User: My target is a DUF1874 domain-containing protein from Pseudomonadota: MIYLMNSAVMPAGAFGTYTYRPAAVDDLKAVLNGEHGEFQSCLGYAQNADLVEEWTGKRPAVARVTVEFKDGDRAIVMRLNSRVADPTTKGKPVSTDPKDWEIAWVEFTGAKS

My starting antibody Fv is: VH: EVQLVESGGGLVQPGGSLRLSCAASGFSIEYFRMHWVRQAPGKGLEWVGLISLLLDKTIYDPKFQDRATISADNSKNTAYLQMNSLRAEDTAVYYCARLPLKVLDYWGQGTLVTVSS VL: DIQMTQSPSSLSASVGDRVTITCRASRDISGYLNWYQQKPGKAPKVLIYYADNLYEGVPSRFSGSGSGTDYTLTISSLQPEDFATYYCLQLDFSSATFGQGTKVEIK

Predicted structure:
């Protein structure tokens, strides 16, 4: 399964190995266009879904979903760079500039013991 | 600091054309949709259209579809509005505005176009 | 096409009054509605975005509410600087529609 997430914080109880590698807006576009098969949105806020729509032309669902990573699951993760002040703390919308965001692939390999 | 400065307004004859510029600073128009909005004297705000460089897409209000062209030059960080076949009712202040998300948060001060013989 | 019906078209009020302005959409717009203030000779200024979020620097006497097709801007205690024209805007990925405006005048 591929999850679309707006945080790199791993779900509780998801022990295992995580491979974390860079991705770009083009990878988000590929996911939204179905080039990697089906995906599930885990975006909890409308502004994050609207941001993905700005970047890709397709709006993912806003969904309150409990993620349980299984062996071989992947995520595409987007999060505001830690060096960028979060505009929403001052009553502004999220930034749409991709340079303000870190986009990454996450791959989960479950613990075997 | 985010700024938008429109230019290219002035007096135009009926049947003529206008080409307006919107010079942006403090952000890259590559990553923000740029909108054109106009306001006739004493009237309300009217949306003309938008450009998204990121999606390579322009969208217009249907009433302008046949005679408006929105474009941009990313190297100059500038958006443009071209309108042809002008009539007296096209007399308006023309604004550009940027859209980070579904909010037009920064507007230029506008440029006046007067269509008159 | 979405039509936005804004009311009233004008109103007269005194400093300290509570002012309510409404917009109705011709169909459900899911909270994608913004409120703008415009003073004569100036560009519009955003007050409220996504129906009820107060934009940076906007005084807390302004508030937005509503869902579906019906949306409201409220000024809890009108100040001298609030005499202006107010617009709602429906804006989604591919379209934008302004209400016709509400002029707020001194009584």

Where does it sit on the target?

Model: All structures and binding outcomes here are computed predictions, not measurements. Numbering is sequential along each chain; antibody residues are marked heavy or light, and all others are the target's.

The Fv spans a largely helical stretch from Gln47 to Arg59 and a mostly looped segment from Lys90 to Pro98. Heavy Leu101 packs between them, while heavy Arg33 and heavy Lys102 pair with the acidic Asp50, Glu53 and Glu54.

User: My colleague thinks the first trial, light Y49F, Y50F and Y55F, weakens binding. Is that so?

Model: No, predicted binding is stronger, and this becomes the parent sequence, the best so far and the base for the next trial. Each substitution removes a hydroxyl. Light Phe49 loses a hydrogen bond to the Gly91 backbone but still lies along Gly91 to Pro93, light Phe50 stays against Gln47, and light Phe55 loses its Lys92 packing. These contacts do not explain the gain.

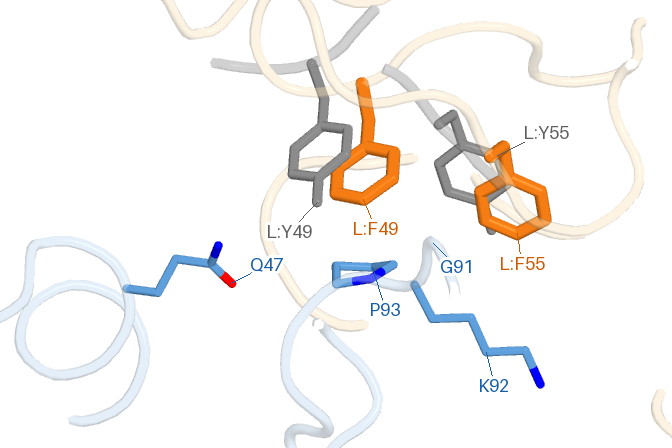
Light Y49F and Y55F near Gln47 and Gly91 to Pro93, with old side chains gray, new ones orange and target residues blue. The close-ups each come from a single predicted structure, whose polar contacts are dashed; a bond that most other predictions lack is treated as absent in the text.

User: Will heavy L55T and L101Y with light Y32F engage the target more strongly?

Model: No, far less strongly in the prediction. In the parent sequence, heavy Leu55 rests on Thr56 and Gly57, heavy Leu101 bridges both segments, and light Tyr32 hydrogen-bonds to Asp50. The variant cannot be placed reliably, so its contacts are unknown.

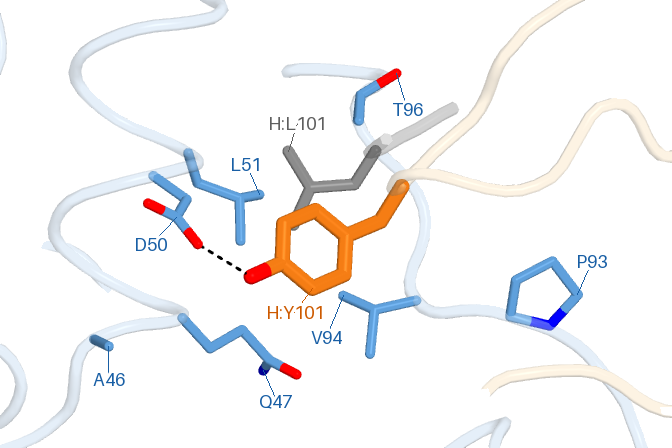
Heavy L101Y with target Gln47, Asp50, Leu51, Val94 and Thr96.

User: Hypothetically, would heavy P100Q make binding worse or better?

Model: Better, as modelled, and it joins the parent sequence. The proline touches Pro93 and bonds to Thr96 through its own backbone. Glutamine hydrogen-bonds to both the side chain and backbone of Thr96, while heavy Leu101 and light Phe50 gain contact with Pro93. Its amide plausibly suits this polar spot, although heavy Tyr31 loses a backbone bond to Thr96.

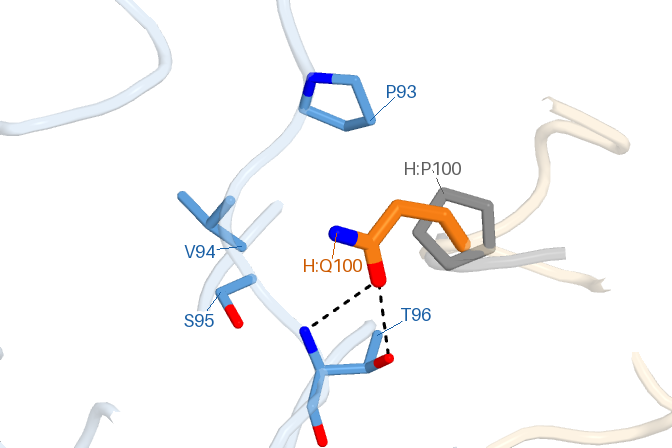
Heavy P100Q beside target Pro93 to Thr96.

User: Is the antibody a worse binder after heavy F32Y and R33K with light F55W?

Model: No, it is predicted to bind about the same, so the parent sequence stays. Heavy Tyr32 adds Thr96 to its Asp97 contact, heavy Lys33 preserves the Glu54 salt bridge, and light Trp55 settles against Lys92 and Pro93 where phenylalanine only grazes the loop. The extra packing brings no net benefit.

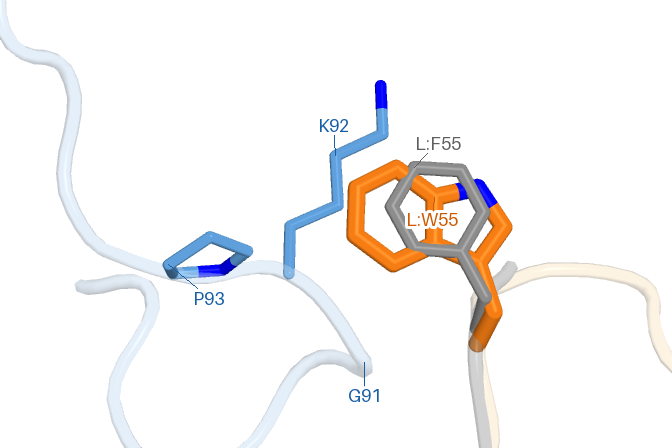
Light F55W beside target Gly91, Lys92 and Pro93.

User: Would I regret ordering light F49Y?

Model: Not really; expected binding is essentially unchanged, and the substitution is not kept. Either ring lies along Gly91 to Pro93, and tyrosine adds a hydrogen bond to the Lys92 backbone. That bond may only repay the cost of taking the hydroxyl out of water.

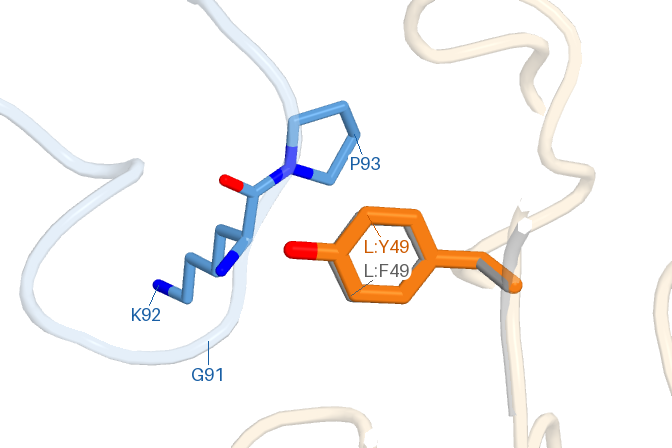
Light F49Y beside target Gly91, Lys92 and Pro93.

User: My colleague expects poorer binding from heavy F32S, L99N and Y106N with light F49Y. Do you agree?

Model: No, computed binding is stronger, and all four enter the parent sequence. Heavy Ser32 trades Asp97 packing for a hydrogen bond to Thr96, and heavy Tyr31 regains its backbone bond there, though heavy Gln100 loses its bond to that residue's backbone. Heavy positions 99 and 106 make little or no contact before or after. Light Tyr49 again bonds to Lys92; since it is neutral alone, the heavy substitutions probably contribute.

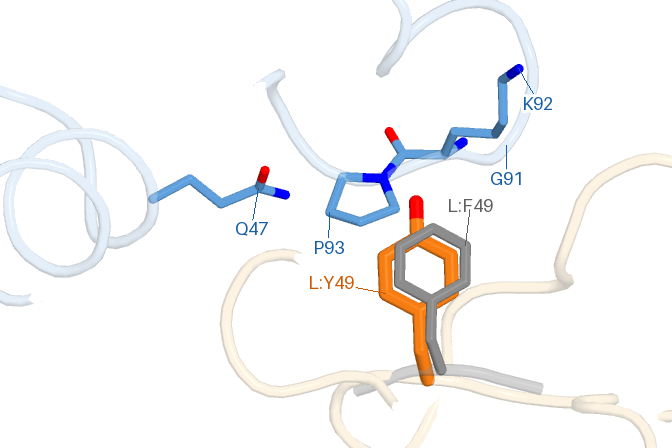
Light F49Y with target Gln47 and Gly91 to Pro93.

User: Will heavy L101F give a stronger grip?

Model: No, the predicted grip is far weaker. Phenylalanine touches the same residues as leucine: Gln47, Asp50, Leu51, Pro93, Val94 and Thr96. However, heavy Ser32 loses its Thr96 bond. I infer that the larger, rigid ring fits poorly between helix and loop and disturbs its neighbours.

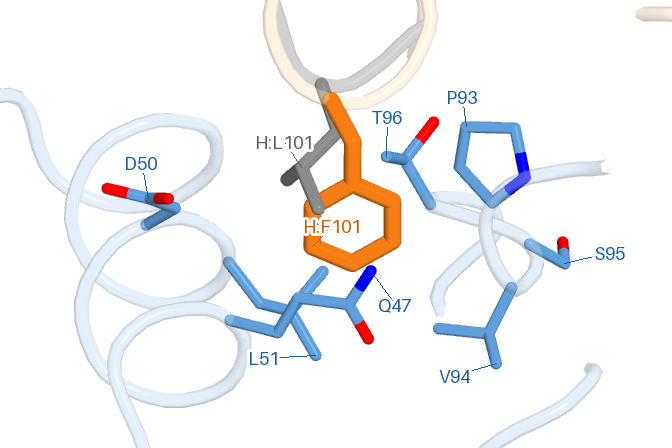
Heavy L101F among target Gln47, Asp50, Leu51 and Pro93 to Thr96.

User: Would heavy S32K, N99A and Q100N with light F50Y be worse or better?

Model: Much worse, by prediction. Heavy Lys32 still bonds to Thr96, light Tyr50 still meets Gln47, and heavy Ala99 gives up only a faint Glu54 contact. Heavy Asn100, one methylene shorter than glutamine, loses the Thr96 bond and Pro93 packing. Insufficient reach is a plausible cause, though this trial does not isolate it.

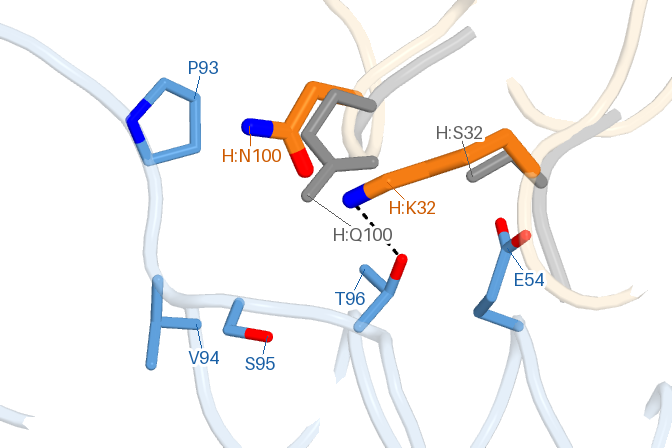
Heavy Q100N and S32K near target Glu54 and Pro93 to Thr96.

User: After heavy Y31N, R33Y and L55F with light F50Y, does it bind worse than the parent sequence?

Model: Yes, modelled binding is far worse. Heavy Asn31 loses the Thr96 and Pro98 contacts, and uncharged heavy Tyr33 cannot form the Glu54 salt bridge. Heavy Phe55 adds packing against Glu54, but neighbouring heavy Leu54 leaves Trp55. Light Tyr50 remains on Gln47. Several of these losses could contribute.

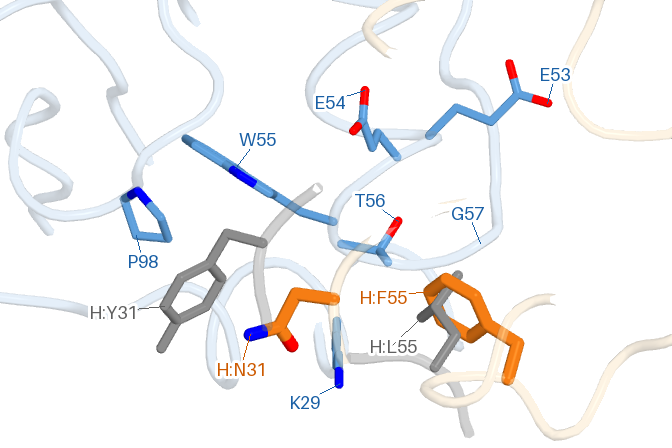
Heavy L55F and Y31N near target Lys29, Glu53 to Gly57 and Pro98.

User: Would I regret ordering heavy Y31N and Q100G with light F55E?

Model: Probably; predicted binding falls sharply. Heavy Asn31 bonds to Asp97 instead of Thr96, while heavy Gly100 has no side chain to hold Pro93 or Thr96. Heavy Ser32 and heavy Leu101 also lose loop contacts. Light Glu55 gives up the ring's packing against Lys92 and forms no steady salt bridge, despite the opposite charges.

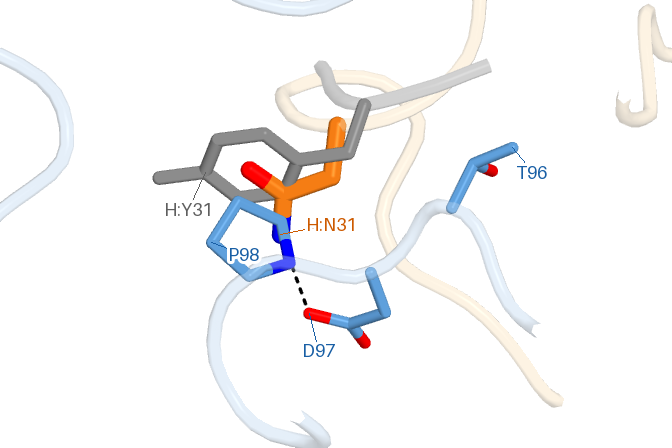
Heavy Y31N beside target Thr96, Asp97 and Pro98.

User: My colleague suspects heavy Q100N with light F50Y, F55Y and S94P binds more poorly. Does it?

Model: Yes, far more poorly in the prediction. The new light tyrosines keep the Gln47 and Lys92 contacts, and light position 94 has no stable contact either way. Heavy Asn100 again only brushes the loop, supporting the idea that length matters, but heavy Arg33 also loses its salt bridge, and no single substitution can be blamed.

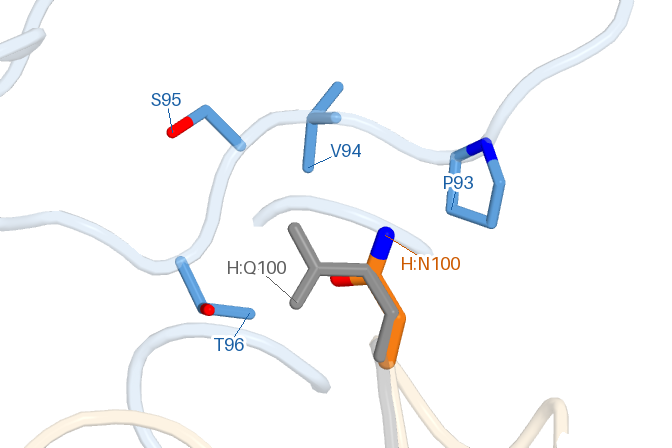
Heavy Q100N beside target Pro93 to Thr96.

User: Will heavy Y31M and L101W with light Y49R strengthen engagement?

Model: No, it is expected to be far weaker. The substitutions replace the rings lying on Pro98 and Gly91 to Pro93, and enlarge the central leucine. No dependable binding arrangement emerges. Crowding by tryptophan, or repulsion between arginine and Lys92, remains a guess.

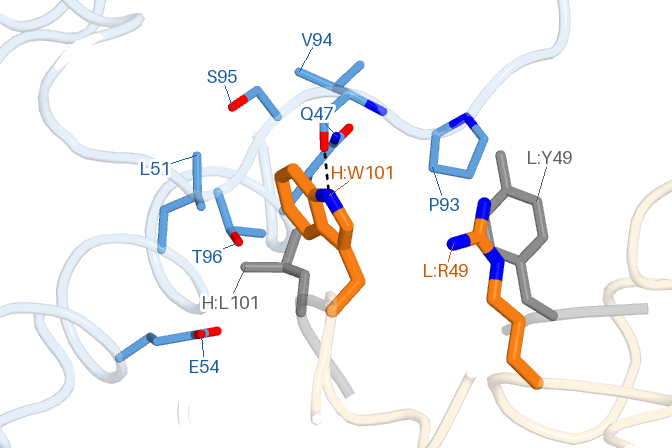
Heavy L101W and light Y49R with target Gln47, Leu51, Glu54 and Pro93 to Thr96.

User: Hypothetically, would light L54F hurt or help?

Model: Neither, as computed, so the parent sequence stands. Leucine and phenylalanine both merely skim Gly91, apparently too far out for their shape to matter.

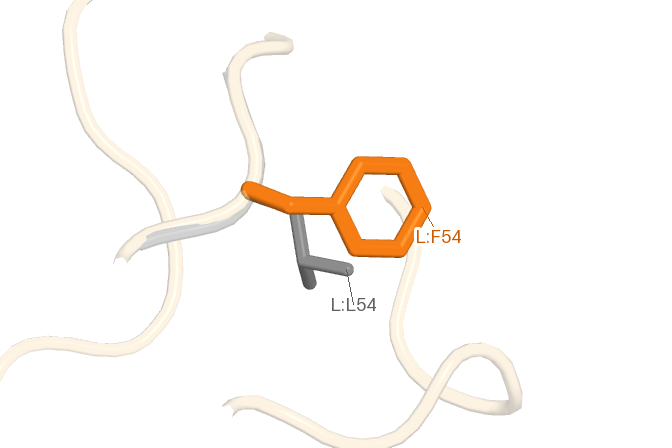
Light L54F, with no target residue near enough to draw.

User: Is binding worse after heavy Y31I and L101F with light Y32H?

Model: Yes, predicted binding is much worse. Heavy Ile31 touches Asp97 in place of Thr96 and Pro98, and heavy Phe101 exchanges Pro93 for Glu54. Light His32 loses tyrosine's hydrogen bonds to Asp50 and Arg59, perhaps because it is shorter. The Thr96 bonds from heavy Ser32 and heavy Gln100 vanish too, as does the salt bridge from heavy Lys102 to Glu53.

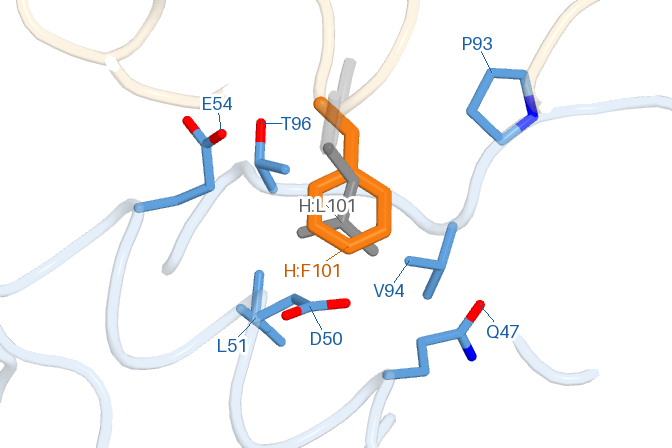
Heavy L101F among target Gln47, Asp50, Leu51, Glu54, Pro93, Val94 and Thr96.

User: Would I regret ordering heavy S32F and N106Y with light F50Y?

Model: Probably; modelled binding gets worse. Heavy Phe32 replaces serine's Thr96 hydrogen bond with packing against Thr96 and Asp97, heavy Tyr106 gains only a glancing Lys92 contact, and light Tyr50 keeps Gln47. The lost bond may matter, but so may either other substitution.

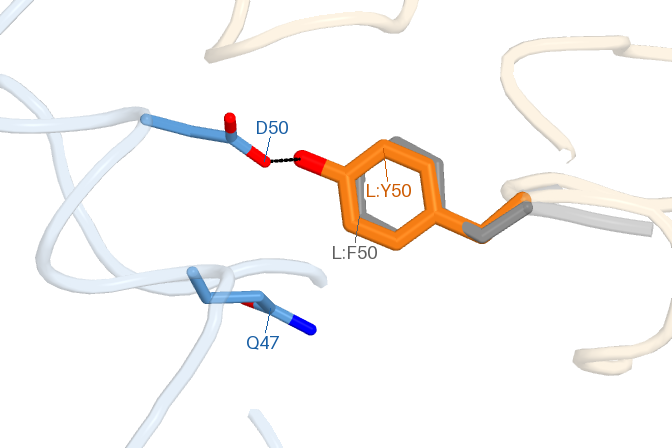
Light F50Y beside target Gln47 and Asp50.

User: Which design is best overall, and what does this target want?

Model: The best comes from the sixth trial: VH: EVQLVESGGGLVQPGGSLRLSCAASGFSIEYSRMHWVRQAPGKGLEWVGLISLLLDKTIYDPKFQDRATISADNSKNTAYLQMNSLRAEDTAVYYCARNQLKVLDNWGQGTLVTVSS VL: DIQMTQSPSSLSASVGDRVTITCRASRDISGYLNWYQQKPGKAPKVLIYFADNLFEGVPSRFSGSGSGTDYTLTISSLQPEDFATYYCLQLDFSSATFGQGTKVEIK

It carries heavy F32S, L99N, P100Q and Y106N with light Y50F and Y55F. It is predicted to bind far better than the start, with a confidently modelled interface.

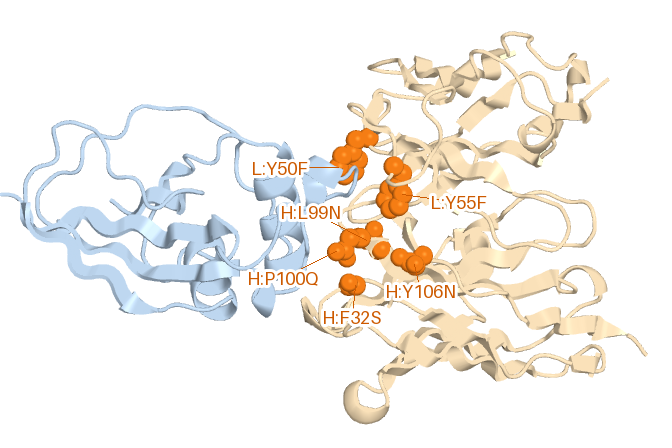
The whole final complex, target pale blue and binder pale orange, with side chains that differ from the start as orange spheres.

The predictions favor leucine at heavy 101, between helix and loop, and hydrogen bonds to Thr96 from heavy Gln100, heavy Ser32 and the heavy Tyr31 backbone. The acidic helix is met by positive side chains at heavy 33 and 102 and by light Tyr32. Aromatic rings at light 49 and 55 lie against Lys92, which pairs with light Glu56.

They most clearly disfavor an aromatic ring at heavy 101. With less certainty, because these substitutions come only in combinations, they also argue against asparagine or glycine at heavy 100, replacing heavy Tyr31 or light Tyr32, removing the charge at heavy 33, and restoring tyrosine at light 50.